# Side-chain replacements in a minibinder for a DUF2383 protein

The target is a DUF2383 domain-containing protein from Reichenbachiella.

Target sequence: MKKLNIKIKQLISELKLAEILYRKTSIRVTDQPVKDQLATLADNKVKFMMSIVNQFDVKMEELMYEVSDTIRPDWEKLEIKMDHLLLQGWEKDILDNCIAREKNLLSAYKELSQDAIYDDFMTELFTSQLSETYDFINELEETKAIYLSIFSL

Starting binder sequence: MTAKEKKAERKAILRFLLDSFLQAAKDFKEYYKENGDGAEEAKKEFKKFGKQFLKDFLELQEEFKELNKEDAAKE

Computed backbone of the complex, before any changes:
Amino acid sequence: MKKLNIKIKQLISELKLAEILYRKTSIRVTDQPVKDQLATLADNKVKFMMSIVNQFDVKMEELMYEVSDTIRPDWEKLEIKMDHLLLQGWEKDILDNCIAREKNLLSAYKELSQDAIYDDFMTELFTSQLSETYDFINELEETKAIYLSIFSL
Amino acid sequence: MTAKEKKAERKAILRFLLDSFLQAAKDFKEYYKENGDGAEEAKKEFKKFGKQFLKDFLELQEEFKELNKEDAAKE
């Protein structure tokens, strides 16, 4: 069993924040295709967290209590910010926040995938999740471009 | 074609469709600026078309993701 370290805990925290953001945004957005896209992305973050945590001798529930307590201040600030954006009807800014979150994850995956302390299996896992994160960014950018073209009239 | 080459081709198809829609939107914005009051019904129809395009684009994107997974599994 692999030992959990601070960089992995930080990645899990960022994945949890992303899941929360995408889930809450999905509930609030009215455009059904965008709603479904964000819900799917939130589900993918859960799958990413599970794939990582399964490699360590910890229970997901126990780790999530620790992570949730650590991120609670950031989560509360994010919720307030998202509430303000939704009240203003700025779906573009909501998508920008999602894209920014994915770009932060992309940077974390790039660092982890190049770190020599991880075995081949973990490096392949990080590389796979890096590749999917790059695809998520592209998908969100495409959605944003279409959305702006429809609603900037 | 390899799975990698097929994935790249599908990505290029999605990019072409997106660029084509964005050009149509740019052309409509120019038309709307020139015709103002006379273009309100056209604006409604363009928004309807755009919402359908978004739905169809995201569905195609998901279909290509499934095909990419199938091709990767065969190699």

Every structure and outcome here reflects a computer prediction of the interface, not a laboratory measurement.

## Leu18→Pro/Lys55→Phe

Problem: If I introduce Leu18→Pro/Lys55→Phe into the starting binder, does predicted binding go down?

Solution: Yes, it drops. Leu18, in the binder's first helix, rests against target Glu142 and Ile146, whereas proline keeps neither contact and tends to disrupt helices. In the second helix, Phe55 meets target Pro33 just as lysine does. Proline is the likelier culprit, though neither replacement is tested alone.

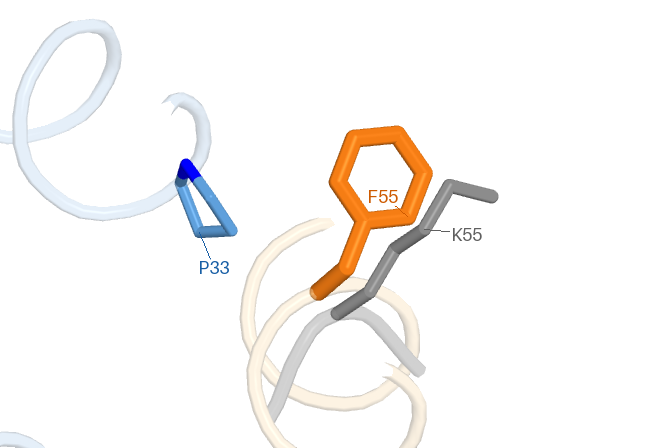
Lys55→Phe beside target Pro33, with the old side chain gray, the new one orange and the target blue. In every panel, a dashed line is a polar contact in that particular model; some don't hold up in repeat predictions, and the text doesn't count them.

## Gly50→Ser/Lys51→Glu

Problem: Suppose the second helix carries Gly50→Ser/Lys51→Glu. Is the binder expected to be poorer?

Solution: Yes, poorer, so the starting design stays. Gly50 only grazes target Ile146 and Ile150, while serine presses against Ile150. Binder residue 51 reverses its charge and shifts from target Phe151 to Ile150. This greasy patch may be a poor home for a hydroxyl and a carboxylate.

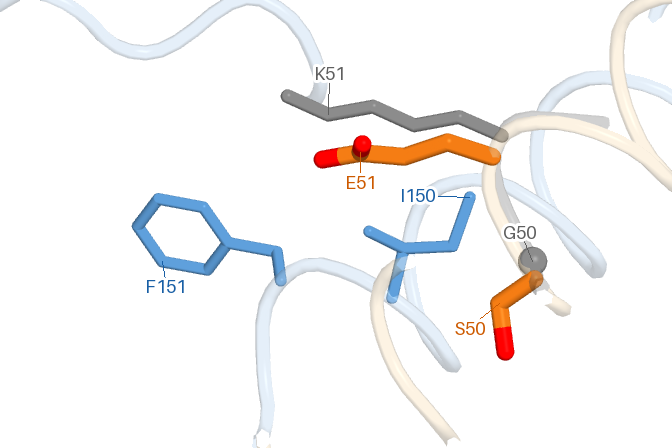
Gly50→Ser/Lys51→Glu beside target Ile150 and Phe151.

## Lys11→Arg/Glu63→Leu

Problem: With Lys11→Arg/Glu63→Leu, one in each helix, does the modelled binder hold on more firmly?

Solution: Yes, more firmly, and this mutant becomes the best design so far. Lys11 brushes target Asn138, but Arg11 has no lasting target contact in this model, nor does either residue at binder position 63. The contacts leave the gain unexplained.

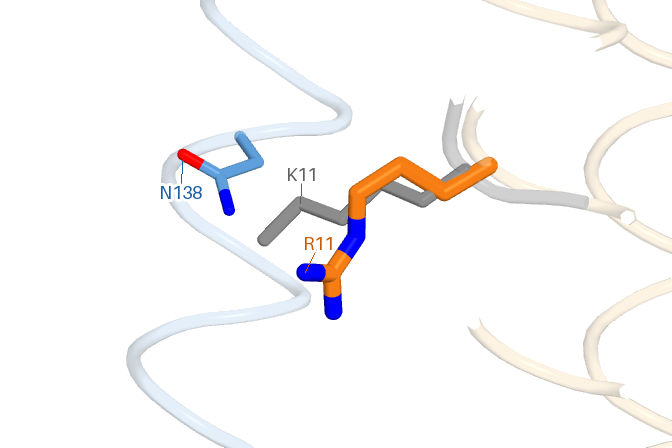
Lys11→Arg near target Asn138.

## Lys26→Arg/Glu62→Ala

Problem: Against the best design so far, is Lys26→Arg/Glu62→Ala a predicted gain, a loss, or neutral?

Solution: Neutral, and it is not kept. Position 26, in the first helix, has no stable target partner either way. In the second, alanine removes only Glu62's glancing touch on target Thr40, so little seems to be at stake.

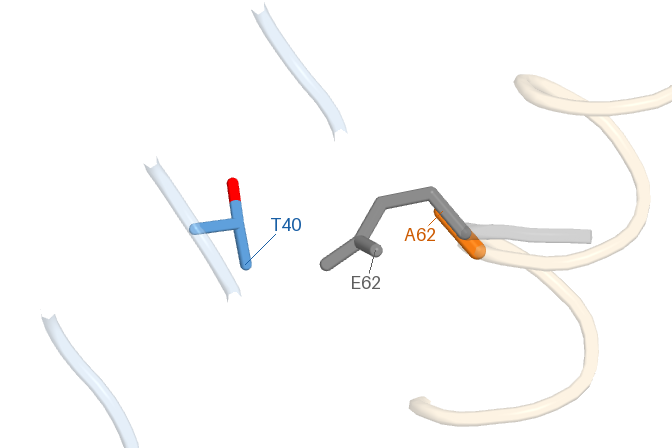
Glu62→Ala near target Thr40.

## Leu54→Tyr

Problem: What verdict would you give Leu54→Tyr, in the second helix?

Solution: Unfavourable; predicted binding falls sharply. Leucine sits against target Ile146. Tyrosine also reaches target Pro33 and Thr143, but binder Lys55 loses its contact with Pro33. The ring may be too bulky here: touching more residues need not mean fitting better.

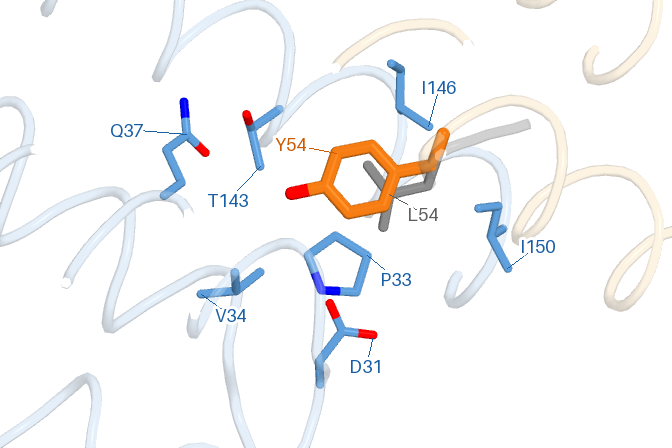
Leu54→Tyr among target Pro33, Thr143, Ile146 and their neighbours.

## Leu54→Asp

Problem: If Leu54→Asp is the only difference from the best design so far, does computed binding remain the same?

Solution: No, it decreases greatly, and the model cannot place the binder reliably. Replacing leucine against target Ile146 with a short, charged side chain probably sacrifices hydrophobic packing and makes the position costly to bury.

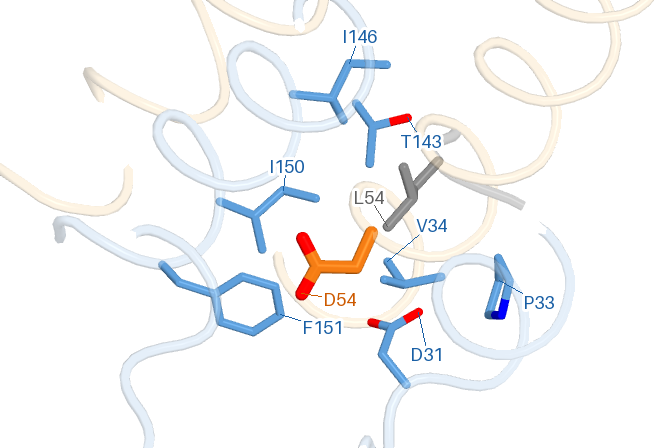
Leu54→Asp laid onto the earlier design's pose, near target Pro33, Ile146 and Ile150.

## Phe53→Arg/Leu58→Lys

Problem: If I put Phe53→Arg/Leu58→Lys into the second helix, does predicted binding go down?

Solution: Yes, steeply, and no dependable bound arrangement emerges. Phe53 ordinarily covers target Ile146, and Leu58 covers target Pro33. Putting charges against both nonpolar spots plausibly explains the loss, though each replacement's share is unknown.

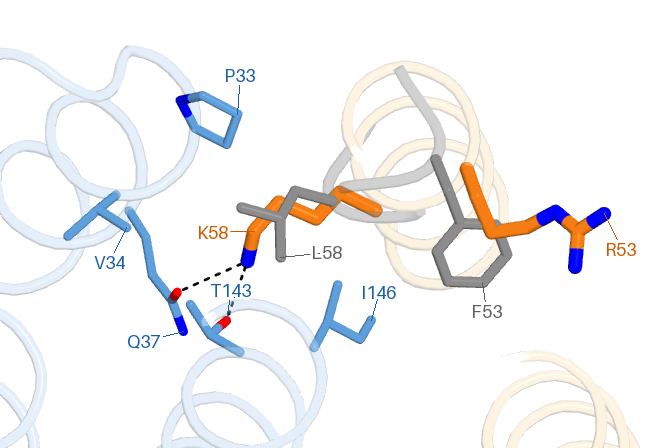
Phe53→Arg/Leu58→Lys near target Pro33, Gln37 and Ile146.

## Phe57→Leu

Problem: Suppose Phe57→Leu is present in the second helix. Do you expect a poorer binder?

Solution: Yes, the prediction is a far poorer one. Phenylalanine lies across target Glu142 and Ile146, which leucine scarcely reaches. Binder Leu54 picks up target Thr143, but binder Phe21 and Lys51 lose target Ser149 and Phe151, respectively. Being hydrophobic is apparently insufficient without the ring's reach.

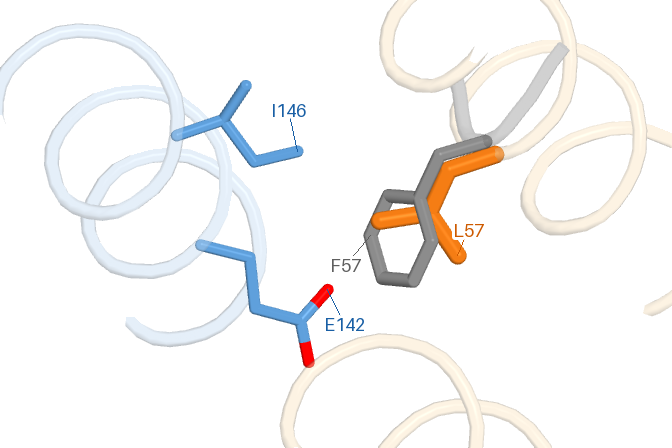
Phe57→Leu beside target Glu142 and Ile146.

## Leu18→Ile/Phe53→Ile

Problem: Given Leu18→Ile/Phe53→Ile, would the modelled binder grip more firmly?

Solution: No, much less firmly, and its placement becomes uncertain. Both original residues meet target Ile146, and Leu18 also meets target Glu142. Isoleucine branches close to the backbone and is smaller than phenylalanine, so shape may be the problem at either position.

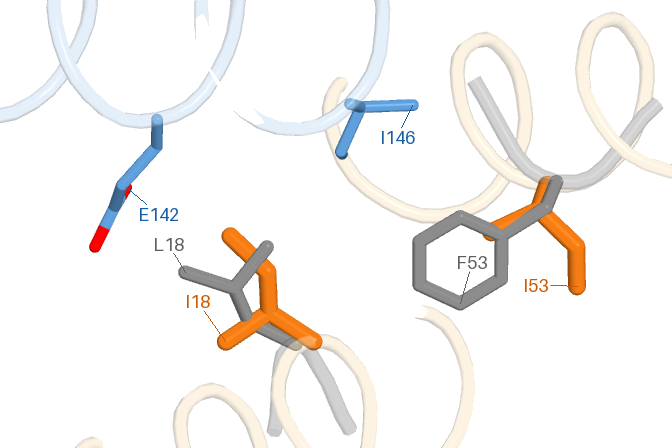
Leu18→Ile/Phe53→Ile beside target Glu142 and Ile146.

## Phe21→Tyr/Leu58→Arg

Problem: For predicted binding, is Phe21→Tyr/Leu58→Arg a gain, a loss, or neutral?

Solution: A gain, and both replacements carry forward. In the first helix, Tyr21 preserves the ring's contacts with target Ile146 and Ser149 and adds a hydrogen bond to Ser149. Binder residue 58 moves from target Pro33 to the polar Gln37, while binder Lys51 trades target Phe151 for Ile150. Either replacement, or both, could be responsible.

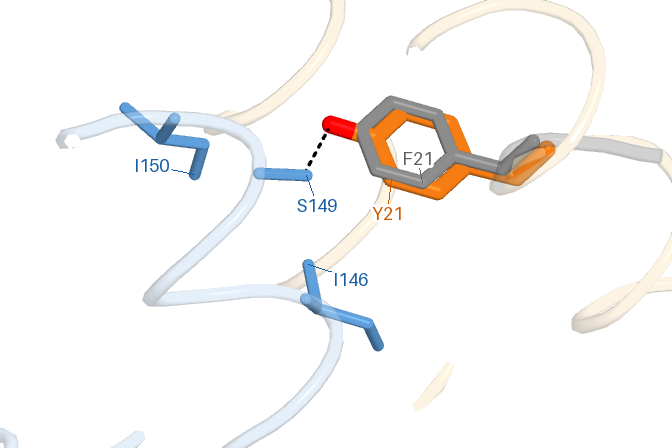
Phe21→Tyr beside target Ile146, Ser149 and Ile150.

## Lys65→Arg

Problem: What is your verdict on Lys65→Arg, late in the second helix?

Solution: Favourable; computed binding rises, making this the best design so far. Arginine keeps lysine's salt bridge to target Glu139 and also leans on target Phe136. Binder Arg58 now pairs with Glu139 too. Arginine's broad, flat charged group probably suits a site with an acid beside an aromatic ring.

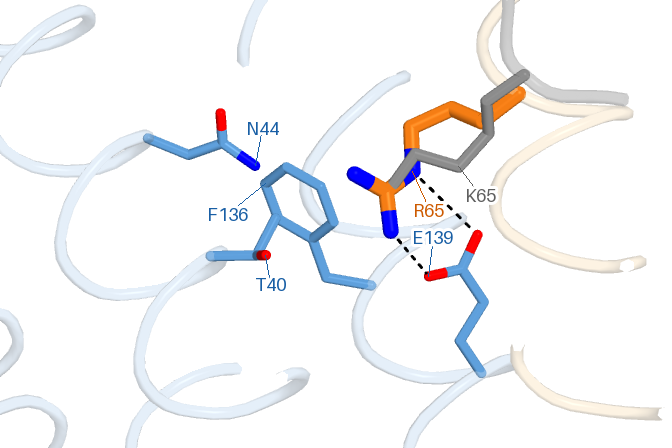
Lys65→Arg near target Phe136 and Glu139.

## Leu54→Gln/Arg65→Glu

Problem: If only Leu54→Gln/Arg65→Glu separates a mutant from the best design so far, does predicted binding stay the same?

Solution: No, it plunges, leaving no trustworthy model of the complex. Leu54 by now nestles among target Pro33, Ile146 and Ile150, a nonpolar setting for glutamine. Glu65 would bring a negative charge to where arginine pairs with target Glu139. Both changes probably hurt.

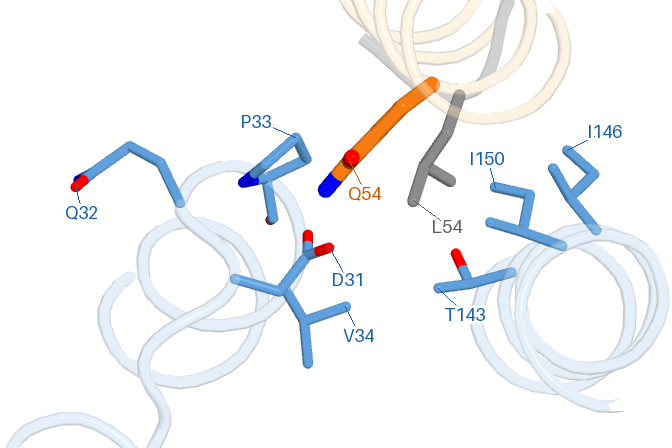
Leu54→Gln laid onto the earlier design's pose, near target Pro33, Ile146 and Ile150.

## Gly50→Ile

Problem: If I introduce Gly50→Ile, does computed binding go down?

Solution: Yes, severely, and the binder finds no convincing position. Glycine skims target Ile146 and Ile150, and isoleucine would match their chemistry. The likely obstacle is space, which also fits the loss in the mutant containing Ser50.

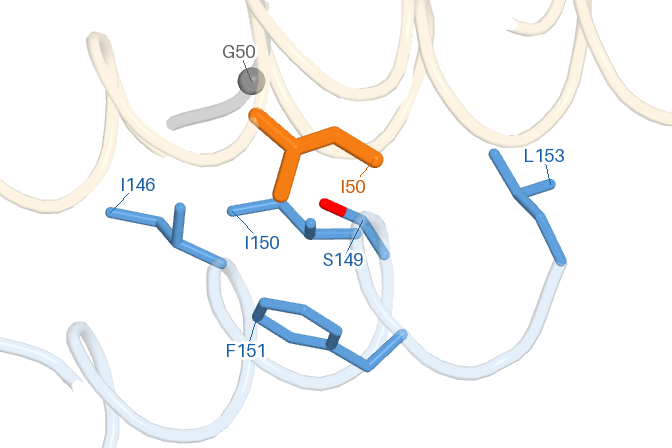
Gly50→Ile laid onto the earlier design's pose, near target Ile146, Ser149 and Ile150.

## Lys47→Glu/Gln61→Ile

Problem: Suppose the second helix has Lys47→Glu/Gln61→Ile. Is the binder predicted to be poorer?

Solution: Yes, far poorer, with its docking left in doubt. Lys47 lies against Leu153, the last target residue shown, and Gln61 hydrogen-bonds to target Glu142 and the backbone of Glu139. Isoleucine's side chain cannot make those bonds, and Glu47 might be repelled by the target's terminal carboxylate. The two effects cannot be separated here.

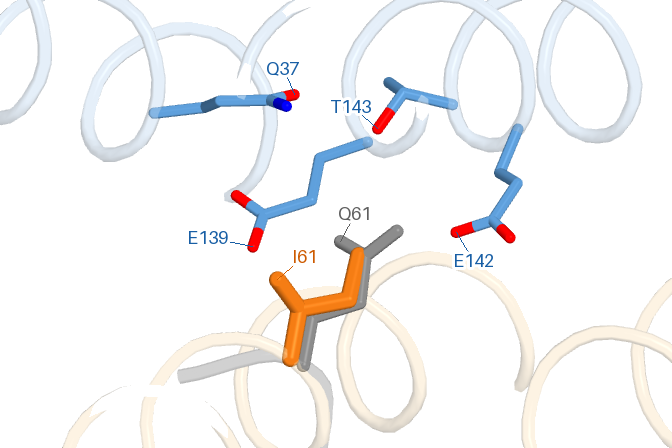
Gln61→Ile laid onto the earlier design's pose, near target Glu139 and Glu142.

## Leu18→Phe/Lys29→His

Problem: With Leu18→Phe/Lys29→His in the first helix, does the modelled binder hold more firmly?

Solution: No, about as firmly as before, so neither replacement is kept. Phe18 adds target Ala145 to leucine's partners. His29 retains lysine's contact with target Leu153 and hydrogen-bonds to the backbone of target Ser149. Binder Tyr32 gains Leu153 as Lys47 loses it, and binder Leu54 swaps target Ile150 for Thr143. Gains and losses may cancel.

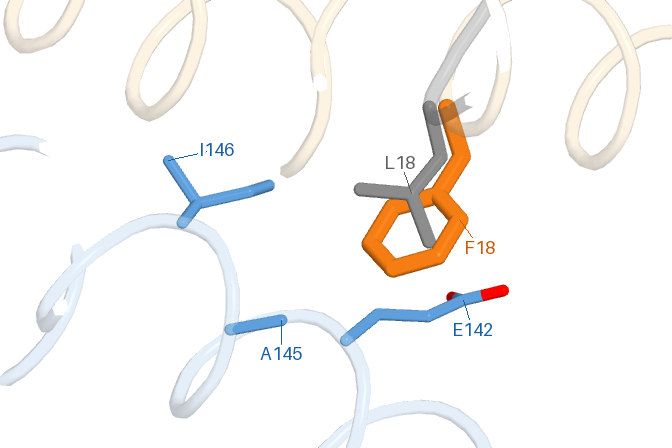
Leu18→Phe beside target Glu142, Ala145 and Ile146.

## Lys47→Val/Arg65→His

Problem: Would you label Lys47→Val/Arg65→His a gain, a loss, or neutral?

Solution: Neutral in the prediction, so it is set aside. Valine loosens lysine's contact with target Leu153, and binder positions 58 and 65 both lose their salt bridges to target Glu139. His65, however, stays against target Phe136 and hydrogen-bonds to target Glu132 and Glu139, which may compensate.

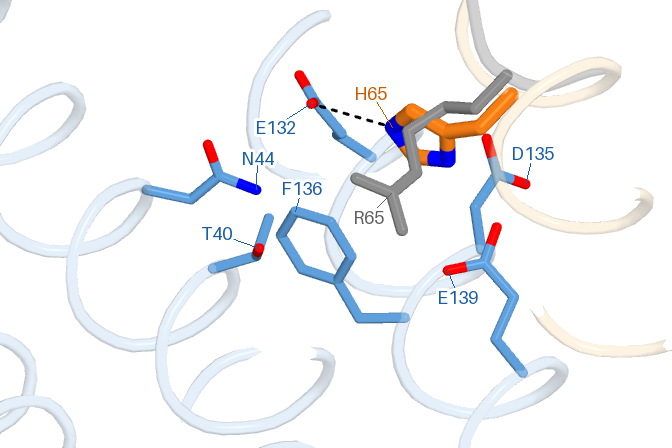
Arg65→His near target Glu132, Phe136 and Glu139.

## Lys51→Trp/Leu54→Gln

Problem: With Lys51→Trp/Leu54→Gln as the only changes, does predicted binding remain the same?

Solution: No, it decreases. Trp51 touches target Ile150, as lysine does. Gln54 keeps target Pro33 and Ile146 and hydrogen-bonds to target Asp31, but gives up Ile150. Binder Arg11 loses the salt bridge it has by now with target Glu142, and binder Phe28 leaves target Leu153. The new hydrogen bond apparently cannot repay these losses.

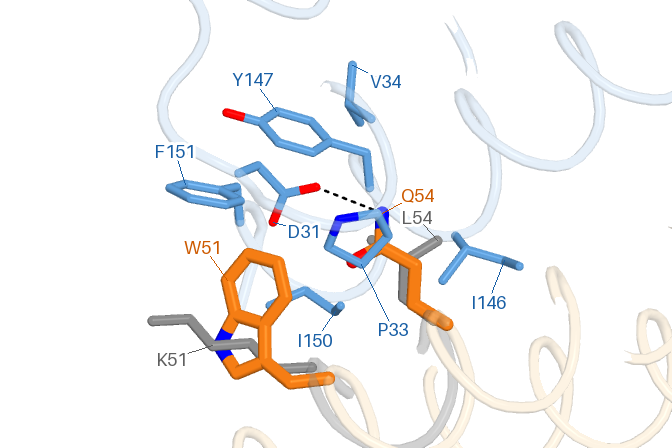
Lys51→Trp/Leu54→Gln near target Asp31, Pro33, Ile146 and Ile150.

## What this target wants from a binder

The best design overall carries Lys11→Arg/Phe21→Tyr/Leu58→Arg/Glu63→Leu/Lys65→Arg. It is predicted to bind far better than the start, with a confidently modelled interface.

Final binder sequence: MTAKEKKAERRAILRFLLDSYLQAAKDFKEYYKENGDGAEEAKKEFKKFGKQFLKDFRELQELFRELNKEDAAKE

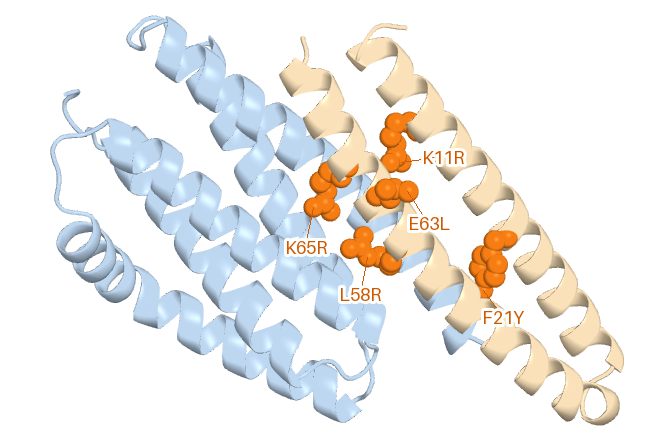
The final complex, with the target pale blue, the binder pale orange and side chains that differ from the start as orange spheres.

The predictions favour a closely fitted hydrophobic cluster around target Ile146, built from binder Leu18, Tyr21, Phe53, Leu54 and Phe57. Single replacements give the clearest support to leucine at 54, an aromatic ring at 57 and a space-saving glycine at 50. Paired replacements suggest that 21 suits a ring able to hydrogen-bond, and that 18 tolerates phenylalanine. Farther along, binder Phe28, Lys29, Lys43, Phe46 and Lys47 surround target Leu153.

Facing the target's acidic Asp135, Glu139 and Glu142, the models favour positive charges and hydrogen-bond donors: binder Lys7, Arg11, Arg58, Gln61 and Arg65, with histidine a possible alternative at 65.

The predictions argue against bulk at binder position 50, tyrosine or polar residues at 54, and a smaller side chain at 57. With less certainty, because these changes come in pairs, they also disfavour proline at 18, losing the ring at 53, a nonpolar residue at 61, and glutamate at 47, 51 or 65.